Client: Which surface of the target does this antibody Fv cover?

Consultant: The target is a bacterial restriction endonuclease domain-containing protein, and the site is a patch of strands bordered by loops and a helix. All structures and changes in binding here are computed, not measured.

Client: The target sequence is: MDVPTATQFAICIRSDDPDLLTPRKIYQILPDTSAARSSYLRVVDNEGEDYLYPSQCFIRVEFAPDIERVLLQVP

The starting Fv is: VH: EVQLVQSGAEVKKPGESLKISCKGSGYNFNNHGIGWVRQMPGEGLEWLGIIEPLFSETKYSPSFQGQVTISVDKSINTAYLHWSSLKASDTAMYFCARTRKGIRSNGFSYVYFDPWGQGTLVTVSS VL: EIQMTQSPSTLSASVGDRVTITCRASQSISKYLAWYQQKPGKAPKLLIYKASTLQSGVPSRFSASGSGTEFTLTISGLQPDDFATYYCQQSYSTPGAFGQGTKVEIK

A model of the two together, with the target as the first chain:
């Protein structure tokens, strides 16, 4: 009955710390209700940890399900 | 070069107000927290509080809640530590420091600091 | 809030010695621990973050390990520049409490 929430992705378009976010790289977005209301995204950064970043640093993207599956398996 | 430059040393009397400053340069000021750390003479480091400049969100140590105010002026990339009424026990070295990441929306923040400002010595004597 | 306890408070050592400083958290902080070096009259300097990651420009004689509640900083082959006070800090949550410090002195 319930449809799973699709995993979201975004492309970083601006970073002031390339060790944490690399411009033009694809990042996984995690659900966060407070972040959505505050113009922030919960992003798994280059350190592999989720954190809040300004949404202006990203462009959201949607991928076909088979592409999403592959992206989630990449380390 | 990422730098934090603090205002100069202060000599004040009990009951006076004071605002010390910390100016950031060489990075996007709005994307990093600024923390304040106190070091009393001959003592260790004490975490006072942190501000995220973009939303002016603050979190204070419970020990300092209500005793100081942390604020920011984003137009000049500057954070402030403010006392409305100084006490002799406020005599200390005060450091500002930049967090590597901002404040998490769930009320937790990663608070390790790099770089630090040079410190501002505040002396309060009657 | 999370309490951080360092040991020892003071440590006497000679150039060339291997020294170890311990930091204990009152509850698990995972790997979210930083180490700082401070010399008199100076601001602290970040040495280690995320328990074991060496900050850029820090000499390789510094190393650190730990997770959960027990953490160590090790200096292998102590140099004259290493006589200072060292602080741990939990970076898991606010307030990001510091340990009380460990002063490393010349024996």
């Amino acid at each position: 009955m319930d449809v799973p929430t699709a995993t979201q992705f975004a492309i970083c378009i601006r970073s002031d710390d390339p060790d944490l976010l690399t411009p033009r790289k694809i990042y996984q977005i995690l659900p966060d209700t407070s972040a959505a209301r505050s113009s922030y995204l919960r992003v798994v950064d280059n350190e592999g940890e989720d954190y809040l970043y300004p949404s202006q640093c990203f462009i959201r993207v949607e991928f076909a399900p088979d592409i999403e599956r592959v992206l989630l398996q990449v380390p | 070069e990422v730098q934090l430059v603090q205002s100069g040393a202060e000599v004040k009397k009990p009951g006076e107000s004071l605002k010390i400053s910390c100016k950031g340069s060489g990075y996007n000021f709005n994307n990093h927290g600024i923390g304040w750390v106190r070091q009393m003479p001959g003592e260790g480091l004490e975490w006072l509080g942190i501000i995220e400049p973009l939303f002016s969100e603050t979190k204070y140590s419970p020990s300092f809640q209500g005793q100081v105010t942390i604020s920011v002026d984003k137009s000049i990339n500057t954070a402030y530590l403010h006392w409305s009424s100084l006490k002799a026990s406020d005599t200390a070295m005060y450091f500002c420091a930049r967090t590597r990441k901002g404040i998490r929306s769930n009320g937790f923040s990663y608070v390790y600091f790099d770089p630090w400002g040079q410190g501002t010595l505040v002396t309060v004597s009657s | 809030e999370i309490q951080m306890t360092q040991s020892p408070s003071t440590l006497s050592a000679s150039v060339g010695d291997r020294v170890t400083i311990t930091c204990r958290a009152s509850q698990s902080i995972s790997k979210y621990l930083a180490w700082y070096q401070q010399k008199p009259g100076k601001a602290p300097k970040l040495l280690i973050y995320k328990a074991s990651t060496l900050q850029s420009g820090v000499p390789s004689r510094f190393s650190a390990s730990g997770s959960g509640t027990e953490f160590t900083l090790t200096i292998s082959g102590l140099q004259p520049d290493d006589f200072a006070t060292y602080y741990c800090q939990q970076s898991y949550s606010t307030p990001g409490a510091f340990g009380q410090g460990t002063k490393v002195e010349i024996k």

Consultant: Numbering runs sequentially along each chain, not by an antibody scheme. Antibody residues are marked heavy or light; all others are the target's.

Client: Would light Tyr32Val + Lys50Arg tighten or loosen the predicted grip on the target?

Consultant: Neither, likely. Both this design and the start lack a reliable docking position, so contacts explain nothing. The start remains the running best.

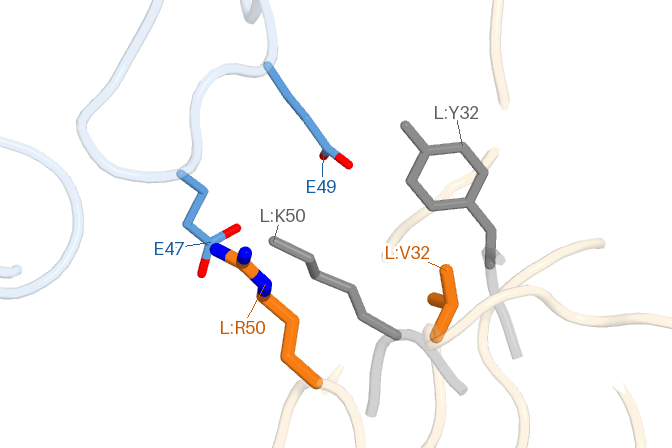
Light Tyr32Val + Lys50Arg with target Glu47 and Glu49, showing old side chains in gray, new in orange and target residues in blue. Throughout, dashed lines are the polar contacts of just the one model drawn; the text follows the consensus of the predictions, so the two can differ.

Client: Does heavy His32Lys + Ile103Val + Tyr110Lys show enhanced predicted affinity over the running best?

Consultant: Yes, enhanced, and all three carry forward. The Fv now settles into place: heavy Lys110 makes a backbone hydrogen bond to Tyr51, heavy Val103 grazes Tyr51 and Leu52, and heavy Lys32 just reaches Asp17. Positive charge plausibly suits this acidic surface, though no substitution is isolated.

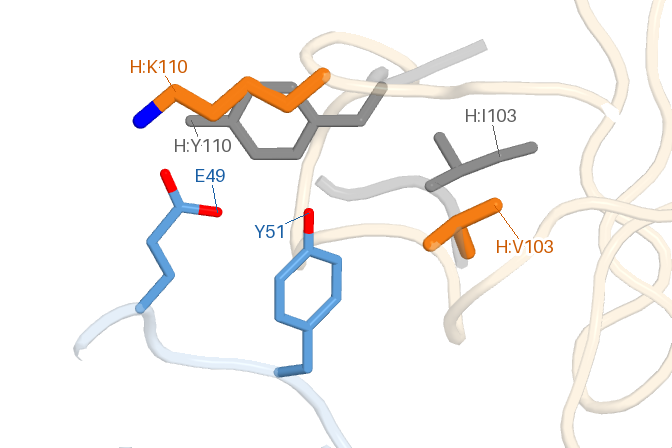
Heavy Ile103Val + Tyr110Lys with target Glu49 and Tyr51.

Client: If heavy Leu54Trp + Arg104Trp were made, would it lose grip?

Consultant: No, its predicted grip stays about the same, and the running best stands. Heavy Trp54 only brushes Tyr40, where leucine packs. Heavy Trp104 trades arginine's contacts with Tyr51 and the Asp50 backbone for packing against Tyr40 and Leu52. Gains and losses may cancel.

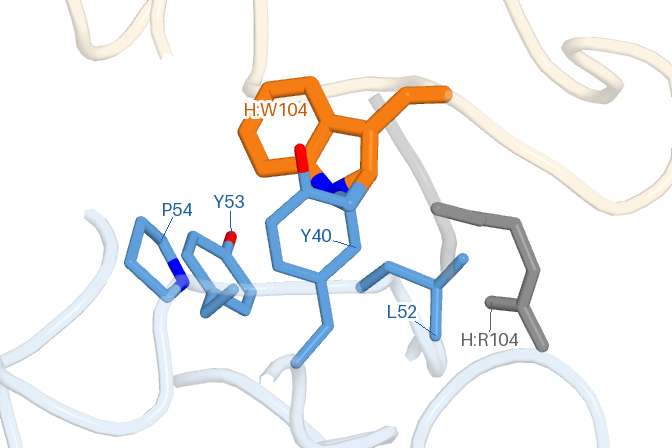
Heavy Arg104Trp with target Tyr40, Leu52, Tyr53 and Pro54.

Client: Is modelled binding diminished with heavy Gly33Asp + Lys101Thr?

Consultant: No; it is enhanced, and both are kept. Heavy Thr101 still rests against Tyr51 but gives up lysine's Leu20 contact and salt bridges to Asp45, Glu47 and Glu49. Heavy Lys110 now pairs with Glu49, and heavy Phe55 meets Ser34, which may compensate. Heavy position 33 makes no lasting contact either way.

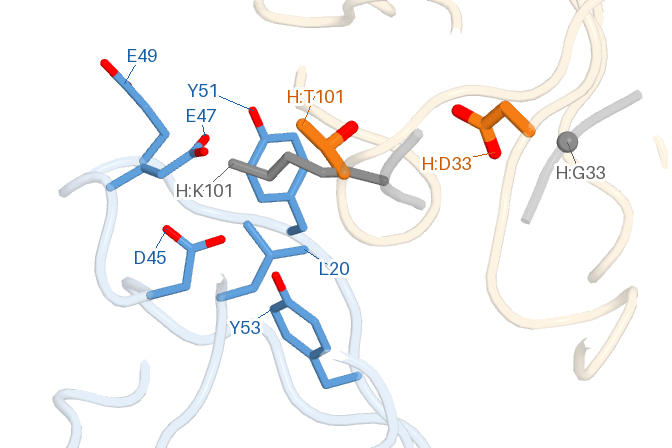
Heavy Gly33Asp + Lys101Thr with target Asp45, Glu47, Glu49 and Tyr51.

Client: Suppose someone swapped in heavy Asn31Ile + Arg100Val + Val103Leu + light Lys50Tyr. Would that be an upgrade?

Consultant: No, a large predicted downgrade, with no dependable placement. In the running best, heavy Asn31 hydrogen-bonds to Tyr40, heavy Val103 pairs backbones with Leu52, and heavy Arg100 and light Lys50 engage Glu47. Removing both positive charges beside that acid probably contributes.

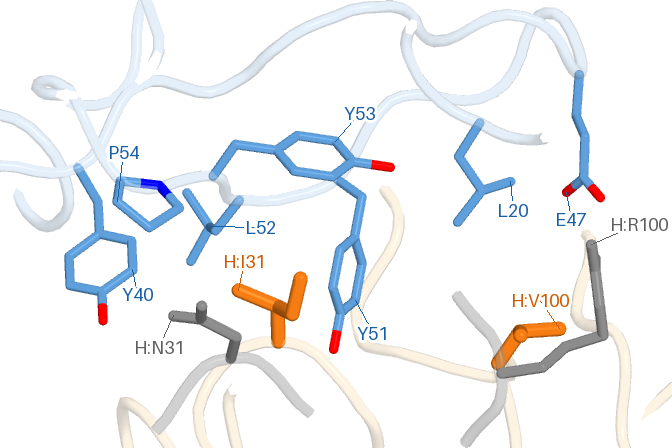
Heavy Asn31Ile + Arg100Val with target Tyr40, Glu47 and Pro54.

Client: Would heavy Glu52Asn + Ser56Asn + Arg104Lys + light Gly96Phe tighten or loosen the grip?

Consultant: Tighten it, by prediction, making this the running best. Heavy Lys104 lies against Tyr51, whereas arginine contacts Ser34, Arg42 and Leu52, and neighbouring heavy Ser105 gains a hydrogen bond to Asp32. The other substituted positions make no steady contact, so the credit is uncertain.

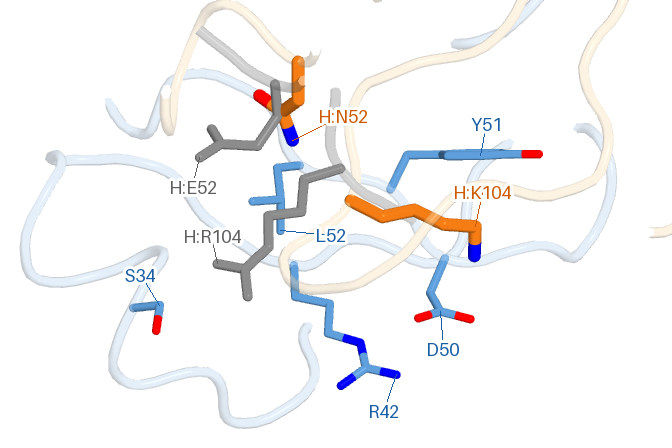
Heavy Glu52Asn + Arg104Lys with target Ser34, Arg42, Tyr51 and Leu52.

Client: Does heavy Thr101Lys + Val103Ile + Ser105Asp + Lys110Phe show enhanced computed affinity?

Consultant: No, greatly diminished, and its docking becomes uncertain. Phenylalanine cannot reproduce heavy Lys110's salt bridge to Glu49, and heavy Asp105 would put an acid where serine bonds to Asp32. Either could hurt.

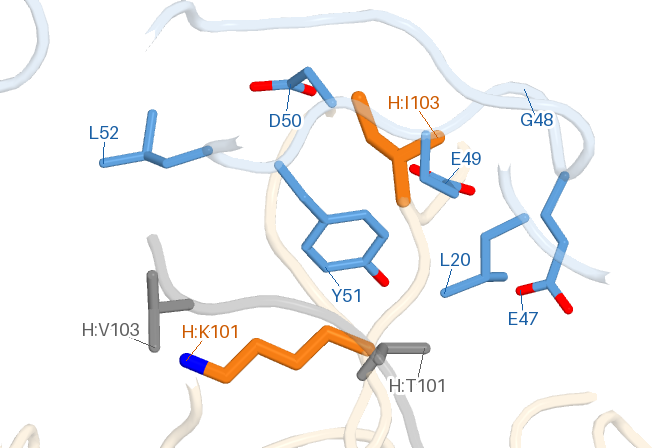
Heavy Thr101Lys + Val103Ile with target Glu49, Tyr51 and Leu52.

Client: If heavy Asn31Val + Leu54Val + Ser105Gly were made, would it lose grip?

Consultant: Yes, its predicted grip loosens sharply. Heavy Val31 and heavy Val54 preserve packing against Pro54 and Tyr40 respectively, but the hydrogen bonds from heavy Asn31 to Tyr40 and heavy Ser105 to Asp32 disappear. Heavy Val103 also stops packing against Leu52. The polar side chains may help hold the loops in position.

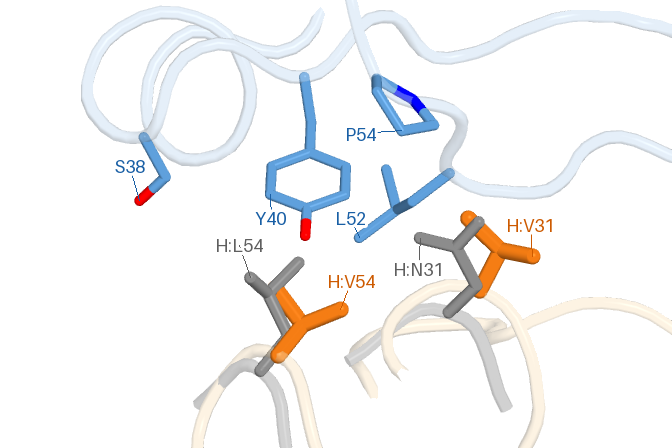
Heavy Asn31Val + Leu54Val with target Tyr40 and Pro54.

Client: Is predicted binding diminished with heavy Arg100Ser + light Tyr49Ser?

Consultant: Yes, diminished. Heavy Ser100 merely skims Asp17 and Leu20, losing arginine's salt bridge to Glu47, and light Ser49 loses a faint contact with that acid. Light Lys50 picks up a bridge to Glu47, apparently without making up the difference.

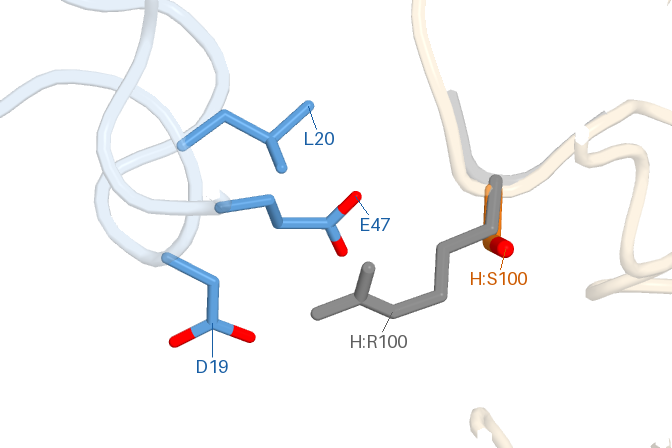
Heavy Arg100Ser with target Asp19, Leu20 and Glu47.

Client: Would swapping in heavy Gly102Val + Lys110Pro be an upgrade?

Consultant: No, a steep predicted downgrade, leaving no trustworthy complex. Proline removes heavy Lys110's bridge to Glu49 and restricts the backbone, while branched valine may fit poorly where glycine sits by Tyr51. Their effects cannot be separated.

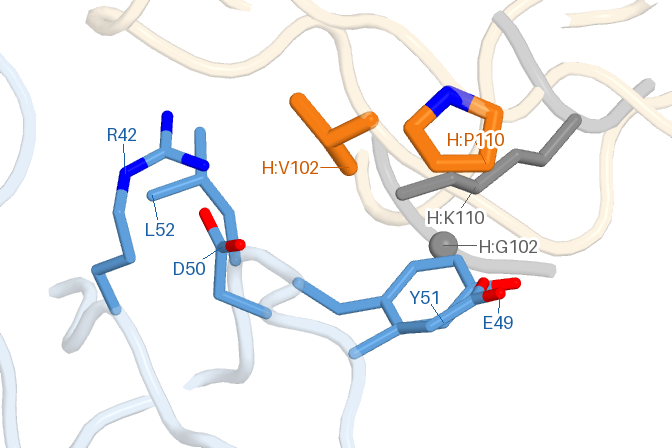
Heavy Gly102Val + Lys110Pro with target Glu49 and Tyr51.

Client: Would heavy Phe55Tyr + Thr101Gly + Gly102Asn tighten or loosen the modelled grip?

Consultant: Neither, likely, so none is kept. Heavy Asn102 adds packing against Tyr51 and Tyr53 and a hydrogen bond to Leu52's backbone. Heavy Tyr55 stays on Leu52 and bonds to Ser34's backbone. Heavy Gly101, however, loses most of threonine's contact with Tyr51, perhaps offsetting those gains.

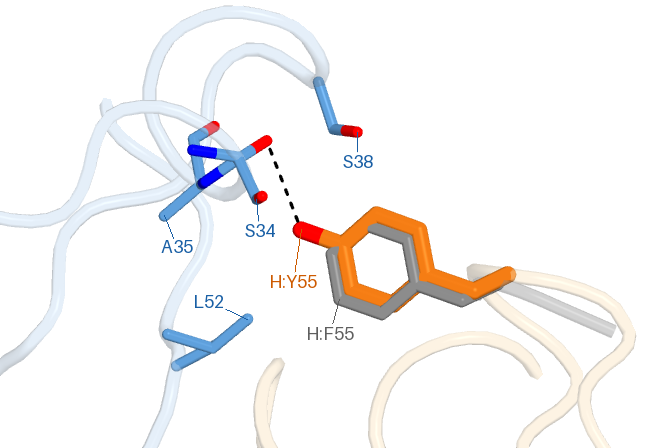
Heavy Phe55Tyr with target Ser34, Ala35, Ser38 and Leu52.

Client: Does heavy Thr101Lys + Ser105Arg + Lys110Phe show enhanced predicted affinity?

Consultant: No, much diminished, with no settled position on the target. It removes the side chains that meet Tyr51, Asp32 and Glu49 respectively. Net positive charge rises, which suggests that where a charge sits matters more than the total.

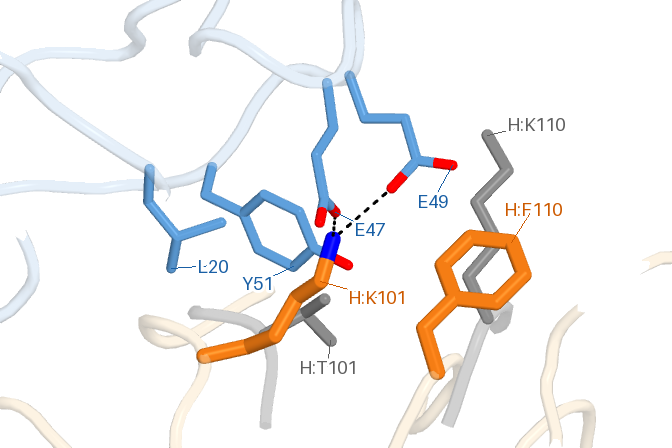
Heavy Thr101Lys + Lys110Phe with target Glu47, Glu49 and Tyr51.

Client: If heavy Gly102Ala + Ser105Arg were made, would it lose grip?

Consultant: Yes, its grip is expected to loosen greatly. Heavy Ala102 gains packing against Tyr51 and Tyr53, but heavy Arg105 bonds to Ser34 instead of Asp32. Packing is lost between heavy Phe55 and Ser34, and between heavy Val103 and Leu52, so the long arginine may displace its neighbours.

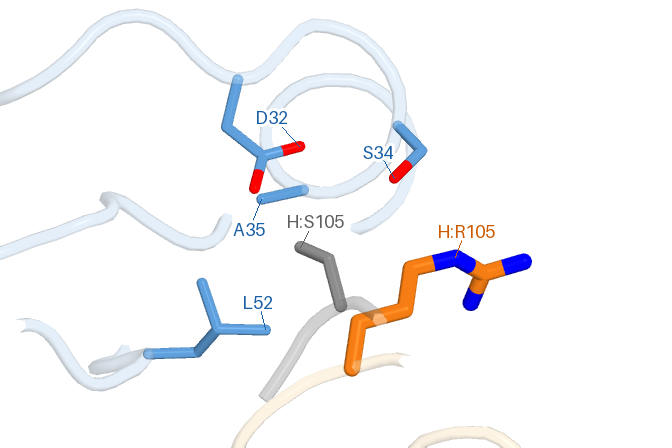
Heavy Ser105Arg with target Asp32, Ser34 and Leu52.

Client: Is computed binding diminished with heavy Asn30Arg + Lys32Arg + Leu54Glu?

Consultant: Yes, severely, and the Fv cannot be placed reliably. In the running best, heavy Asn30 grazes Tyr40, heavy Leu54 packs against it, and heavy Lys32 pairs with Asp17. Replacing a hydrophobic contact with an acid on this acidic surface is a plausible cause, but unproven.

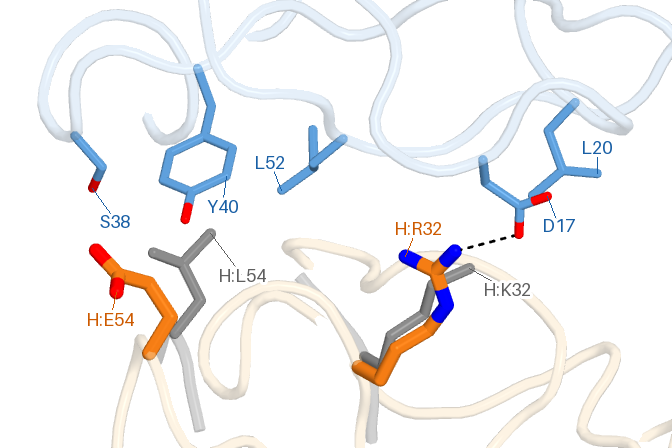
Heavy Lys32Arg + Leu54Glu with target Asp17 and Tyr40.

Client: Suppose someone swapped in heavy Glu57Lys + Gly102His. Would that be an upgrade?

Consultant: Yes, a predicted upgrade, and both carry forward. Where glycine hardly reaches Tyr51, heavy His102 packs against Tyr51 and Tyr53 and hydrogen-bonds to Asp17 and Leu52's backbone. Its polar ring seems suited to both jobs. Heavy position 57 makes no steady contact either way, though the charge reversal could help from a distance.

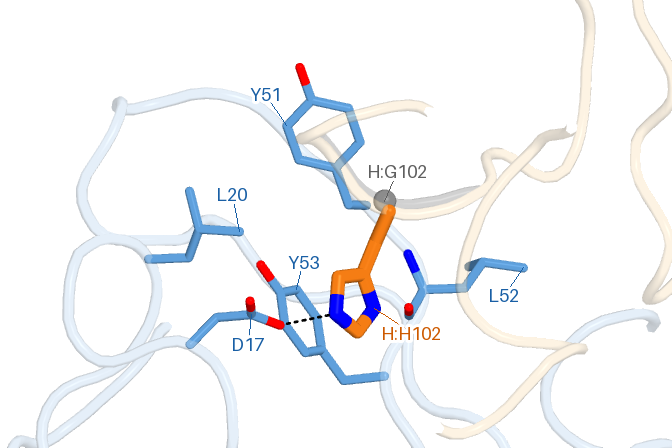
Heavy Gly102His with target Asp17, Tyr51, Leu52 and Tyr53.

Client: Would heavy Lys32Ala + His102Met + Ser105Tyr tighten or loosen the grip?

Consultant: Loosen it greatly, the predictions say. Heavy Ala32 loses the bridge to Asp17. Heavy Met102 lies against Leu20 and Tyr53, and heavy Tyr105 against Leu52, both without their predecessors' hydrogen bonds. The Fv shifts, and heavy Arg100's bridge to Glu47 breaks. Packing alone appears unable to replace these polar anchors.

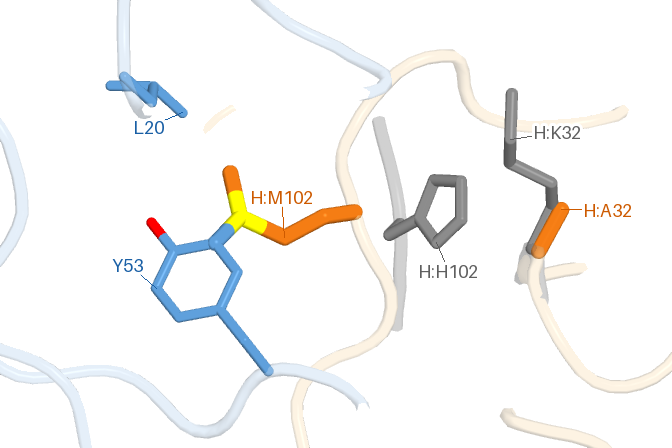
Heavy Lys32Ala + His102Met with target Leu20 and Tyr53.

Client: Which design is best overall?

Consultant: The one combining heavy His32Lys + Gly33Asp + Glu52Asn + Ser56Asn + Glu57Lys + Lys101Thr + Gly102His + Ile103Val + Arg104Lys + Tyr110Lys + light Gly96Phe. Its interface is confidently modelled, and it is predicted to bind far better than the start.

Its sequence is: VH: EVQLVQSGAEVKKPGESLKISCKGSGYNFNNKDIGWVRQMPGEGLEWLGIINPLFNKTKYSPSFQGQVTISVDKSINTAYLHWSSLKASDTAMYFCARTRTHVKSNGFSKVYFDPWGQGTLVTVSS VL: EIQMTQSPSTLSASVGDRVTITCRASQSISKYLAWYQQKPGKAPKLLIYKASTLQSGVPSRFSASGSGTEFTLTISGLQPDDFATYYCQQSYSTPFAFGQGTKVEIK

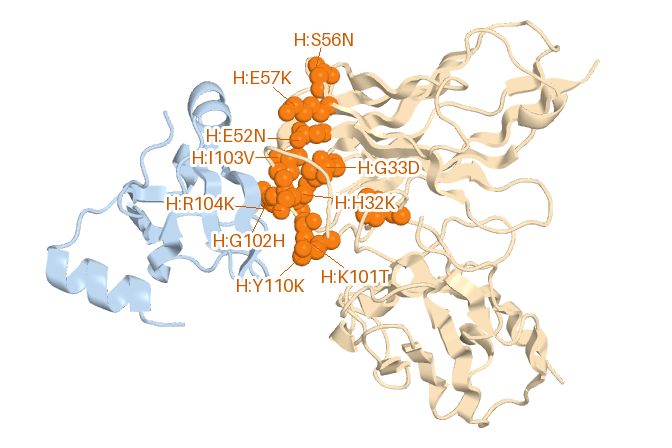
The whole final complex, with the target pale blue, the Fv pale orange and side chains differing from the start as orange spheres.

Client: What does this target want from a binder?

Consultant: The predictions favor a heavy CDR3 loop lying along the target's Glu49 to Tyr53 strand. Heavy Val103 pairs backbones with Leu52, heavy Thr101 and heavy Lys104 rest against Tyr51, and heavy position 102 suits a side chain that both packs and hydrogen-bonds, such as histidine.

Around that core, they favor positive charges facing particular acids: heavy Lys32 at Asp17, heavy Arg100 at Asp19 and Glu47, heavy Lys110 at Glu49, and light Lys50 at Glu47. Small polar side chains link heavy Asn31 to Tyr40 and heavy Ser105 to Asp32, while hydrophobic heavy Leu54 and heavy Phe55 cover Tyr40 and Leu52.

They disfavor removing those charges, replacing heavy Ser105, making heavy Asn31 hydrophobic, or putting an acid at heavy position 54. Because the substitutions come in groups, each single-position preference remains an inference.